# Shaping a minibinder against a bacterial B12-binding domain-containing protein

Target sequence: MISEAVYLHYLNALLDGDKKLCYQIVSRLIDEKVSPRDIFMKLFQRSMYRVGQMWENDRCSISDEHIATKITEGLIDFVTANYSAEETSGKSVVITCIDKEFHEIGARMVAGYFETHGFKVYFIGSNTPQSEVLKIIREKQPDIVGISNNFYLYFTRLVNLLNSINEEFPKQKVLIGGQALAEGIADSLKNYPNAKYLPSLDALDEYISREKQK

Starting minibinder: SAEELFERMLRKMDEYTDRAEDPLEKFDNYREFRKLDRIFKKFFKLFMKIMKASDGEESEEELEKLIEEFEEETEEILAEFEEMAEEEEEERR

Predicted complex (target, then binder):
């Protein structure tokens, strides 16, 4: 469990760009065996949302936001490494972001979460042309393709990618996540039988549990 | 038709986002990019309501109100895009 006092201590350290203190706080949570899901959601996601709000209101600079992002990315990898599964699931996932934007925090956490469950993860990230995404699917033949989309502005790109995957890889399982598409996306996916929208890490956890039992 | 307006708006959005080098660099403030996204979210939700209503889920009166609202929102969004494009050209000069 992550107390409000611990959260505020972490947030202040993050806003100060104090990488060492951020790592010390997270290390203690790991020693206390706080779950990676709680660390990702209740610490990393929560703090970066707050940093974003503060940036929007000129309460911190763009540089403060960028430093916080870089610290958080490193900490996601740190938590992932500390909670890595000893046994492979024998399955693989490719994760890409549709967004032409600078924040990959959500997708990185999903990638880390798959790794803690023994999946081999090919994390492509953002700013990847559709043709390159199709190329890596063809080359790696992953069990799952994860697509992150955080902006409604890029909805056309999501649909184009789904159409292309459905045409070339008609049996490919696809998971879609991101904050921008929670409302209405389920109706849009009815034409893509192998695609599923997952609104949270809780939903992802349920999905992974079912896939490992197959 | 509402479908034609939706498709035109999607093409214009694609065109705009393709021209932007990096939304953060293009907008000195992430705020402007998020403002544009909130506007498009509203537009998207109205279109989805119209599609559900045209499948017979709503009365004809409710459908007409949704279409009028959609057309008004579309005109407002297009006006905002034109203003943003003009401001970008002036900044580049």
């Amino acid at each position: 469990m992550i107390s409000e006092a611990v959260y505020l201590h972490y947030l202040n350290a993050l806003l100060d760009g104090d990488k060492k203190l951020c790592y010390q706080i997270v290390s203690r949570l790991i020693d206390e065996k706080v779950s990676p899901r709680d660390i990702f959601m209740k610490l990393f996601q929560r703090s970066m949302y707050r940093v974003g709000q503060m940036w929007e209101n000129d309460r911190c600079s763009i540089s403060d936001e960028h430093i916080a992002t870089k610290i958080t990315e490193g900490l996601i990898d740190f938590v992932t490494a500390n909670y890595s599964a000893e046994e492979t699931s024998g399955k693989s996932v490719v994760i890409t972001c549709i967004d032409k934007e600078f924040h990959e925090i959500g997708a990185r956490m999903v990638a880390g979460y798959f790794e803690t469950h023994g999946f081999k993860v090919y994390f492509i990230g953002s700013n990847t042309p559709q043709s390159e995404v199709l190329k890596i699917i063809r080359e790696k033949q992953p069990d799952i393709v994860g697509i992150s989309n955080n902006f409604y502005l890029y909805f056309t790109r999501l649909v184009n990618l789904l159409n292309s995957i459905n045409e070339e890889f008609p049996k490919q399982k696809v998971l879609i996540g991101g904050q921008a598409l929670a409302e209405g996306i389920a109706d849009s996916l009815k034409n893509y039988p192998n695609a599923k929208y997952l609104p949270s890490l809780d939903a992802l956890d349920e999905y992974i549990s079912r896939e490992k039992q197959k | 038709s509402a479908e034609e307006l939706f498709e035109r708006m999607l093409r214009k959005m694609d065109e705009y986002t393709d021209r932007a080098e990096d939304p953060l660099e293009k907008f000195d403030n992430y705020r402007e990019f998020r403002k544009l996204d909130r506007i498009f979210k509203k537009f998207f939700k109205l279109f989805m309501k119209i599609m559900k209503a045209s499948d017979g889920e709503e009365s004809e009166e409710e459908l007409e109100k949704l279409i009028e609202e959609f057309e008004e929102e579309t005109e407002e969004i297009l006006a905002e895009f034109e203003e943003m494009a003009e401001e970008e050209e002036e900044e580049r000069r």

The site on this bacterial B12-binding domain-containing protein centred on a hydrophobic loop of Phe151, Tyr152, Leu153 and Tyr154. Trp55, Glu56 and Asp58 formed one flank, while Phe155, Arg157 and Glu183 also bordered the loop. The 93-residue binder met this surface with its first and second helices.

All structures and binding outcomes here were computational predictions, and none was measured experimentally. Each round altered the current lead, the best design up to that point.

## The second helix beside the target's Tyr152

Round 1 changed Phe44 to Leu and Met48 to Phe in the binder's second helix, and predicted affinity rose. Leu44 kept the contacts with the target's Tyr152 and Phe155 and added Ile185. Where Met48 had only grazed the surface, Phe48 rested against the target's Phe155 and Ser188. The binder's Lys41 also gained a salt bridge to the target's Glu183. Together the changes probably fitted this largely nonpolar patch better, and both entered the current lead.

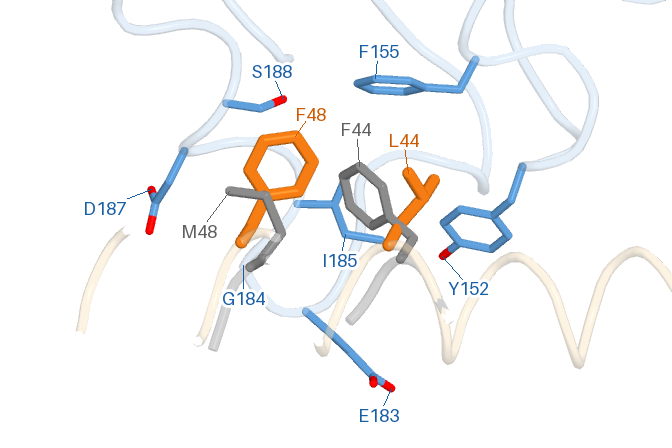
Phe44 to Leu and Met48 to Phe, with old side chains gray, new ones orange, and target residues including Tyr152, Phe155 and Ile185 blue. These views use one predicted model apiece and draw its polar contacts as dashes; a bond that most other predictions lack is treated as absent in the text.

In round 2, Leu36 to Ala and Lys41 to Glu, on the same helix, left predicted affinity about level. Ala36 still reached the target's Leu153. Glu41 stayed against the target's Tyr152, but the salt bridges from binder positions 41 and 45 to its Glu183 disappeared, suggesting that they contributed little. Neither change was kept.

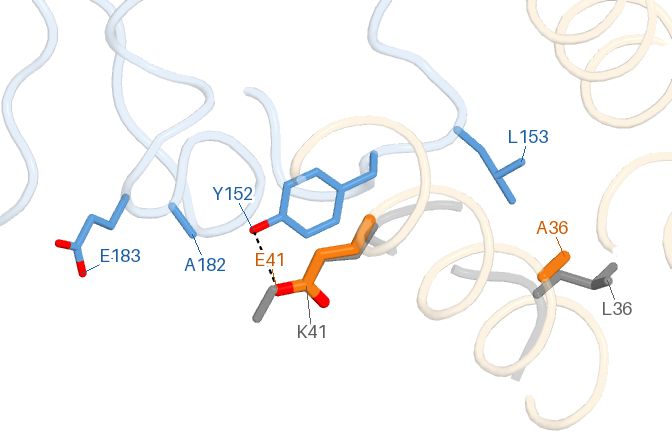
Leu36 to Ala and Lys41 to Glu beside the target's Tyr152, Leu153 and Glu183.

## The central loop and its surroundings

Round 3 combined Asp18 to Lys in the first helix with Asp37 to Lys in the second, and predicted affinity fell sharply. Asp18 had paired with the target's Arg157, while Asp37 had hydrogen-bonded to the backbone of its Tyr152 and Leu153. Lysine could replace neither interaction chemically, so either change might have been responsible. The variant could not be placed reliably on the target and was discarded.

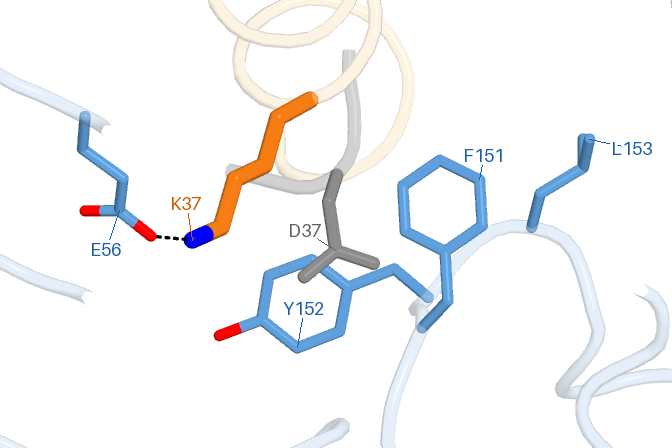
Asp37 to Lys with the target's Phe151, Tyr152 and Leu153.

Tyr30 to Val, in the second helix, made little difference to predicted affinity in round 4. The tyrosine had touched the target's Trp55, Phe102 and Phe151 and hydrogen-bonded to its His103, whereas valine reached only Trp55 and Glu56. The contacts did not explain why this loss was tolerated. The current lead retained tyrosine.

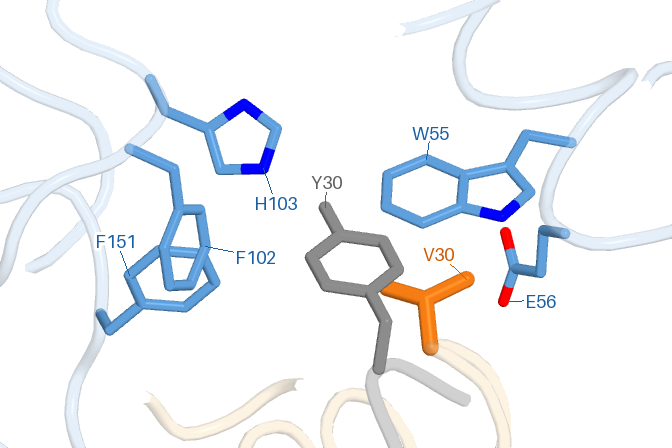
Tyr30 to Val among the target's Trp55, Phe102, His103 and Phe151.

With Phe27 to Met and Tyr30 to Asn in round 5, predicted affinity again held steady. Phe27, early in the second helix, had lacked a stable partner, while methionine reached the target's Ile62. Asn30 touched only the target's Trp55, further suggesting that position 30 did not need a ring. The pair was set aside.

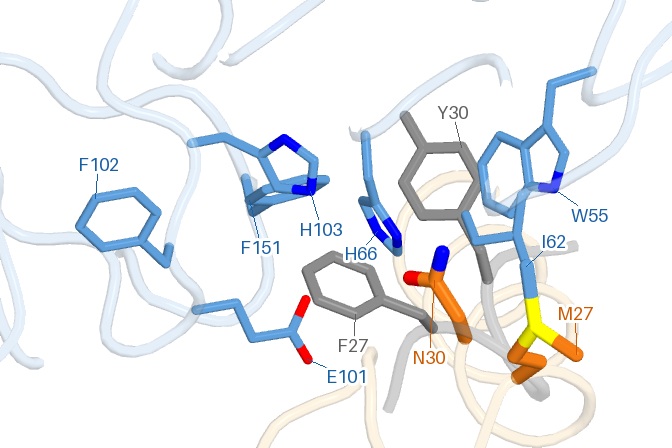
Phe27 to Met and Tyr30 to Asn near the target's Trp55, Ile62 and Phe102.

Round 6 changed Lys41 to Arg, with no appreciable shift in predicted affinity. Arginine preserved the positive charge and the packing against the target's Tyr152, yet formed no salt bridge to its Glu183. As in round 2, that pairing seemed dispensable. Lysine stayed.

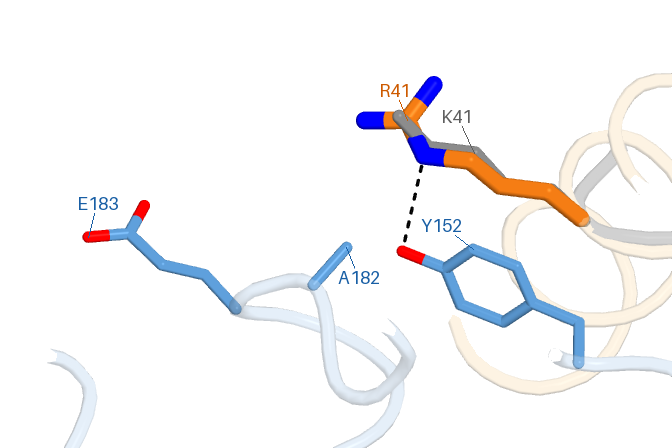
Lys41 to Arg beside the target's Tyr152 and Glu183.

In round 7, the first helix received Leu10 to Phe and Asp14 to Ala, and predicted affinity was essentially unchanged. Phe10 settled against the target's Phe155 and Thr156, which leucine had merely brushed. Ala14 lost the aspartate's contact with that threonine, and the binder's Asp18 lost its salt bridge to the target's Arg157. Gains and losses may have cancelled, and neither change was adopted.

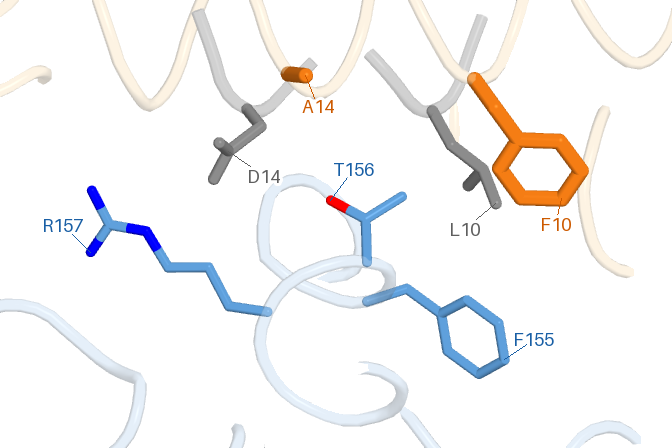
Leu10 to Phe and Asp14 to Ala near the target's Phe155, Thr156 and Arg157.

## Contacts with the target's backbone

Round 8 paired Arg31 to Tyr with Asp37 to Leu in the second helix, producing a large fall in predicted affinity. Arg31 had formed a salt bridge with the target's Asp58 and a hydrogen bond to the backbone of its Glu56, while Asp37 had held the central loop. No dependable bound arrangement emerged, and this rejected pair alone could not show which loss mattered.

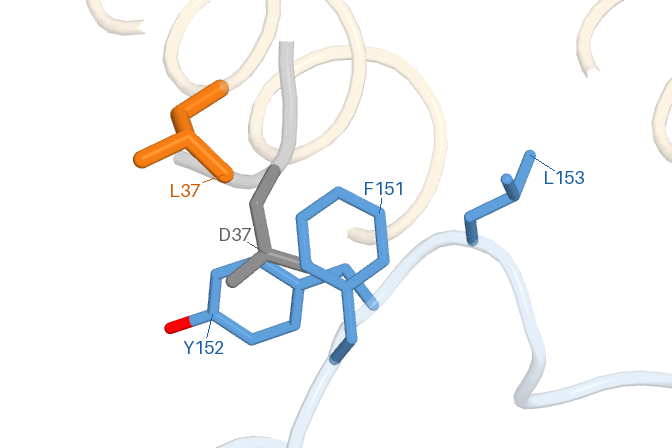
Asp37 to Leu against the target's Phe151, Tyr152 and Leu153.

Arg31 to Tyr by itself, in round 9, left predicted affinity about where it was. Tyrosine gave up the arginine's polar interactions and only skimmed the target's Glu56, so those interactions appeared nonessential. The current lead kept arginine.

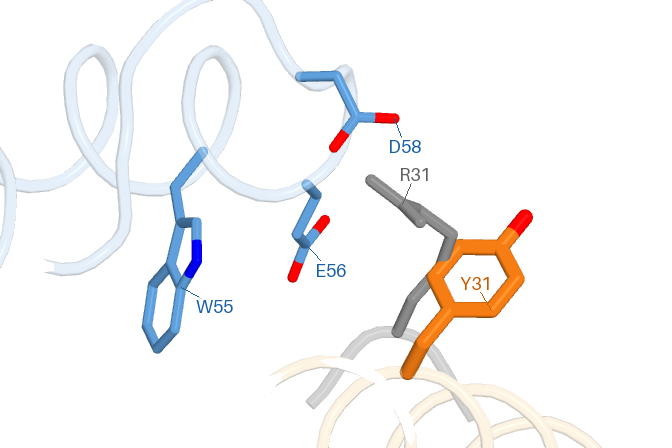
Arg31 to Tyr near the target's Trp55, Glu56 and Asp58.

When round 10 made Asp37 to Leu alone, predicted affinity fell steeply, and the binder again lacked a reliable placement. This change was thus sufficient to account for round 8. Leucine resembles aspartate in size, but its side chain cannot accept hydrogen bonds. Despite its hydrophobic side chains, the target's loop probably needed a polar partner for the backbone NH groups of Tyr152 and Leu153, a role lysine could not fill either. Asp37 remained in the binder.

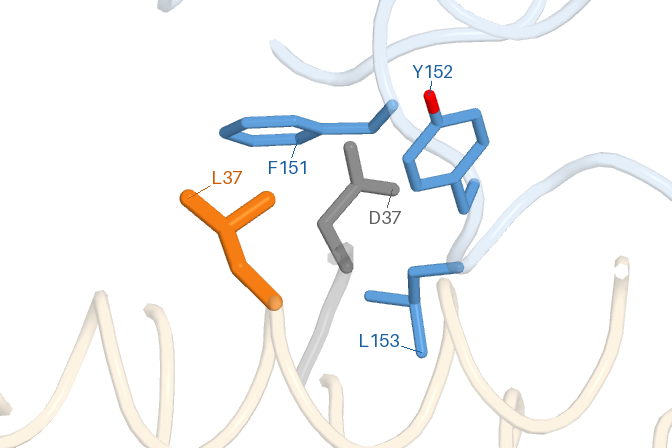
Asp37 to Leu at the target's loop residues Phe151, Tyr152 and Leu153.

Round 11 changed Phe27 to Glu, and predicted affinity rose. Unlike the unengaged phenylalanine, glutamate lay against the target's Trp55 and Ile62 and hydrogen-bonded to the Ile62 backbone. The backbone of the binder's Leu24 also gained a hydrogen bond to the target's His66. These additions apparently outweighed the like charges now near each other: binder Glu27 by target Asp58, and binder Asp22 by target Glu101. Methionine had touched the same isoleucine in round 5 without a net gain, which pointed toward hydrogen bonding as the useful feature. Glu27 joined the current lead.

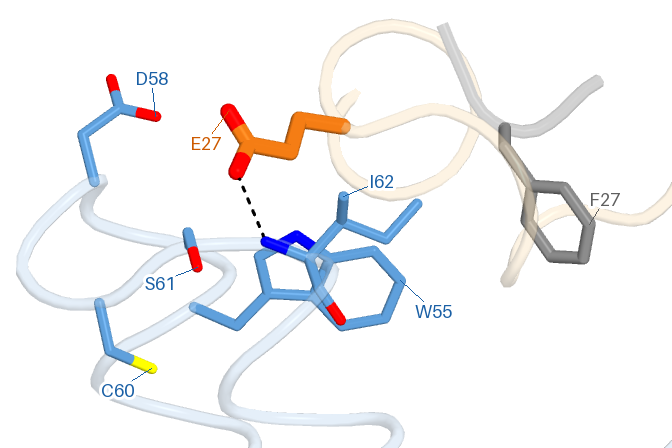
Phe27 to Glu near the target's Trp55, Asp58 and Ile62, with the old binder overlaid on the new pose.

## Around the target's Leu153

Phe40 to Ala, midway along the second helix, raised predicted affinity in round 12. Alanine still touched the target's Tyr152 and Leu153, and that leucine now also met the binder's Tyr16 and Phe81, from the first and third helices. Removing the ring plausibly let it nestle between the helices. The binder's Thr17 lost a hydrogen bond to the target's Arg157, but Ala40 was carried forward.

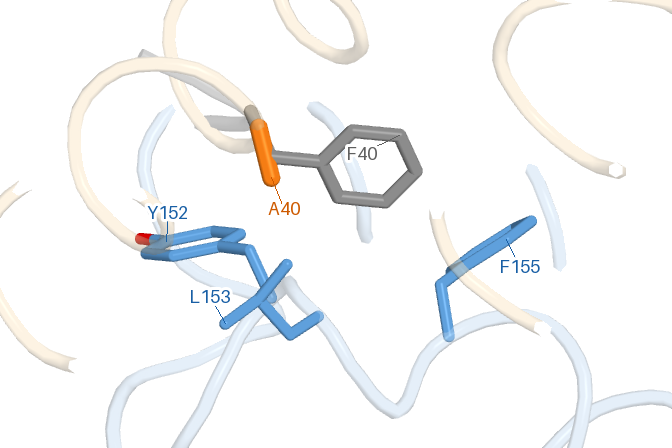
Phe40 to Ala beside the target's Tyr152, Leu153 and Phe155.

Round 13 brought Phe33 to Tyr and Leu36 to Ala into the second helix, and predicted affinity scarcely moved. Tyr33 preserved the ring's packing with the target's Phe151, Leu153 and Tyr154 and added a hydrogen bond to the last of these. Ala36 maintained contact with the target's Leu153. The extra bond came with no net benefit, and neither change was retained.

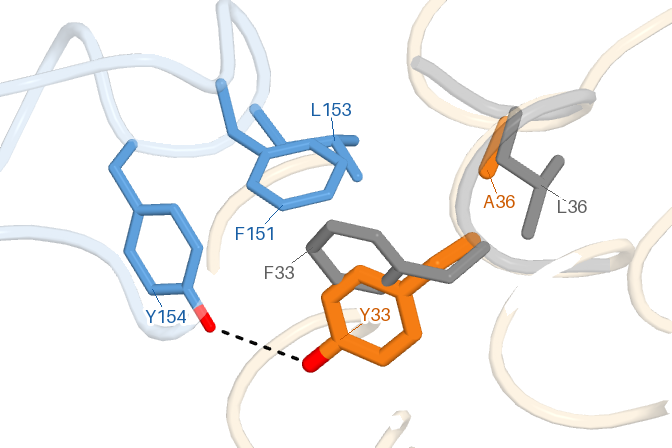
Phe33 to Tyr and Leu36 to Ala with the target's Phe151, Leu153 and Tyr154.

In round 14, Phe33 to Tyr came with Ala40 to Val, and predicted affinity fell. Tyr33 behaved as before, and Val40 touched the same target residues as alanine, so the contacts offered no direct explanation. Given rounds 12 and 13, crowding by the branched valine seemed the likelier cause, although it was never tested alone. The current lead stood.

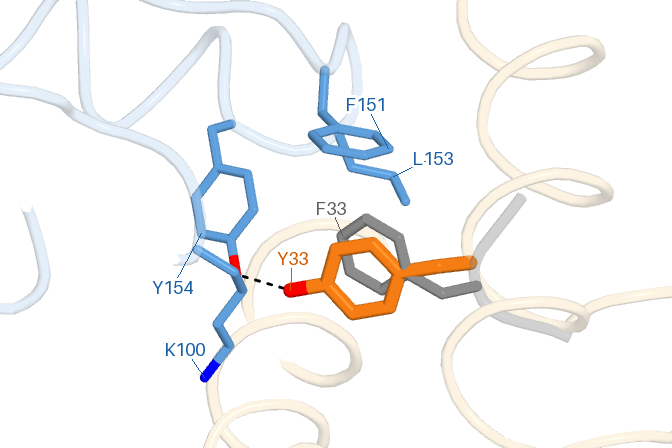
Phe33 to Tyr among the target's Lys100, Phe151, Leu153 and Tyr154.

## The rim of the interface

Round 15 changed the binder's Asp55 to Glu in the second helix and Glu60 to Gln in the third, leaving predicted affinity similar. The longer acid preserved a salt bridge to the target's Lys190, and position 60 had no lasting target contact in either form. Both changes were dropped.

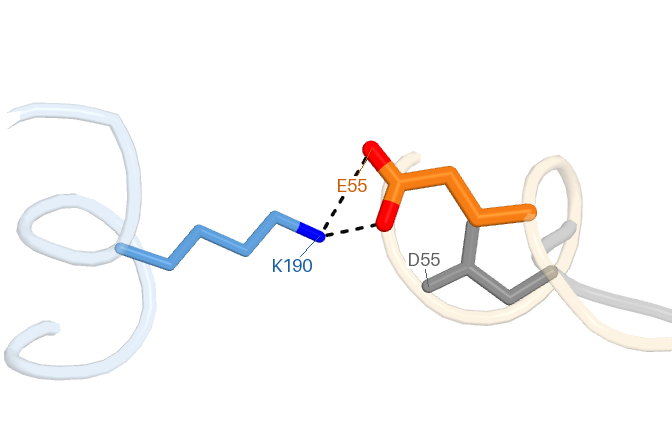
Asp55 to Glu beside the target's Lys190.

After Lys45 to Val in round 16, predicted affinity stayed roughly level. This second-helix position traded a salt bridge with the target's Glu183 for nonpolar contact with its Ile185, perhaps an even exchange. Lysine was kept.

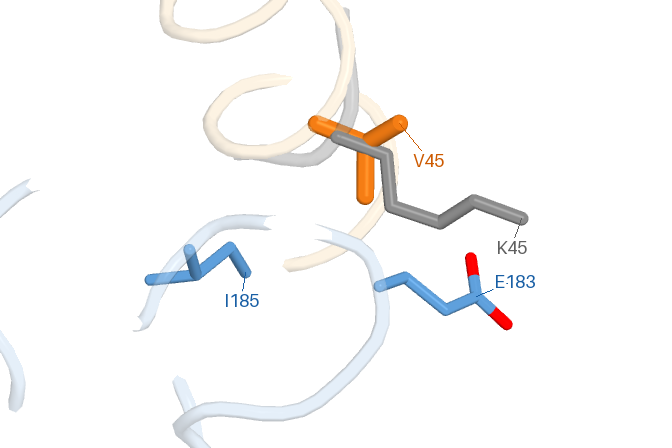
Lys45 to Val near the target's Glu183 and Ile185.

Round 17, Arg34 to Val on the same helix, had little effect on predicted affinity. The salt bridge to the target's Glu56 vanished, and valine found no regular partner. The binder's Arg38 also paired with that glutamate and may have cushioned the loss. Valine was not adopted.

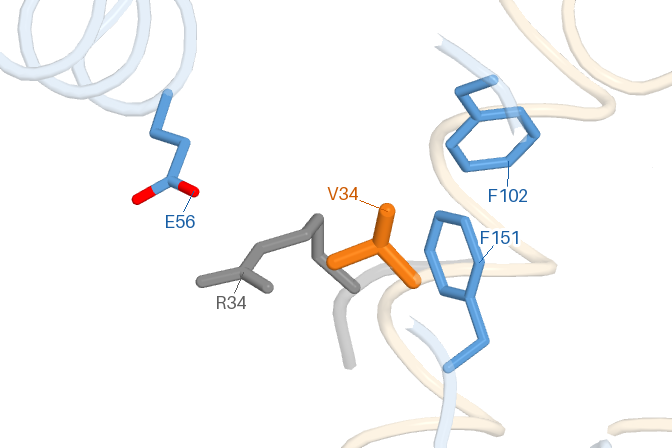
Arg34 to Val with the target's Glu56, Phe102 and Phe151.

Round 18 changed Leu24 to Ser in the loop before the second helix, and predicted affinity remained much the same. Leucine had leaned on the target's Trp55 and Phe102, with a backbone hydrogen bond to its His66, whereas serine only brushed Phe102. Why this cost so little was unclear from the contacts. Leucine stayed.

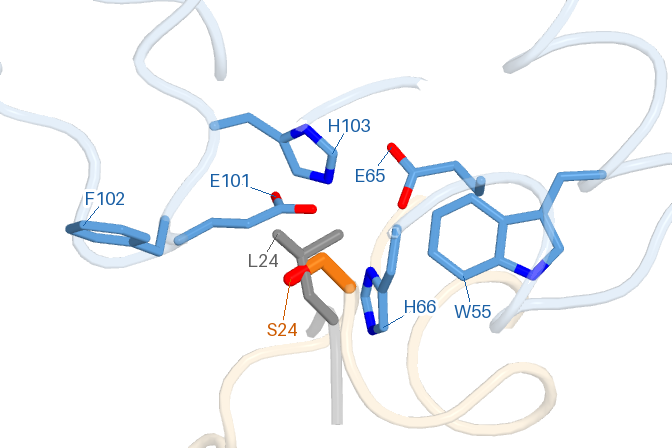
Leu24 to Ser near the target's Trp55, His66 and Phe102.

## The interface as a whole

The best design was the lead from round 12, carrying Phe27 to Glu, Phe40 to Ala, Phe44 to Leu and Met48 to Phe. Its predicted affinity was far above that of the start, and its interface was modelled with moderate confidence.

Final sequence: SAEELFERMLRKMDEYTDRAEDPLEKEDNYREFRKLDRIAKKFLKLFFKIMKASDGEESEEELEKLIEEFEEETEEILAEFEEMAEEEEEERR

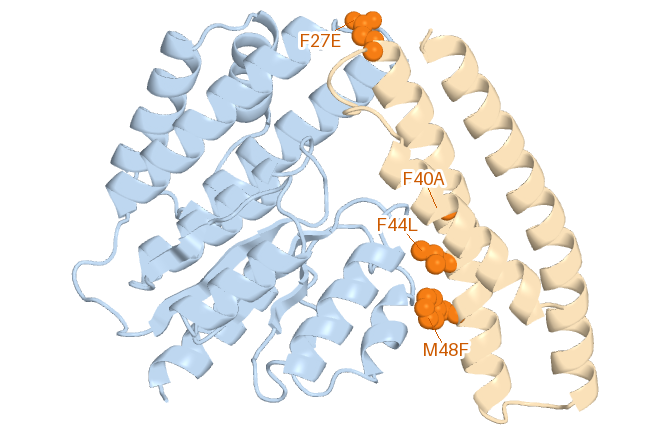
The final complex, with the target pale blue, the binder pale orange, and side chains that differ from the start as orange spheres.

Above all, the predictions favored binder side chains that hydrogen-bonded to the target's backbone: Asp37 at the central loop and Glu27 at the target's Ile62. They also favored a small residue at binder position 40, with Tyr16, Phe33 and Phe81 surrounding the target's Leu153, and the hydrophobic Leu44 and Phe48 pair over the target's Phe155 and Ile185.

Binder positions 24, 30 and 36 tolerated smaller side chains, and individual salt bridges from positions 31, 34, 41 and 45 appeared expendable. The predictions argued most strongly against replacing the binder's Asp37 with a side chain unable to accept hydrogen bonds, and also against adding bulk at position 40.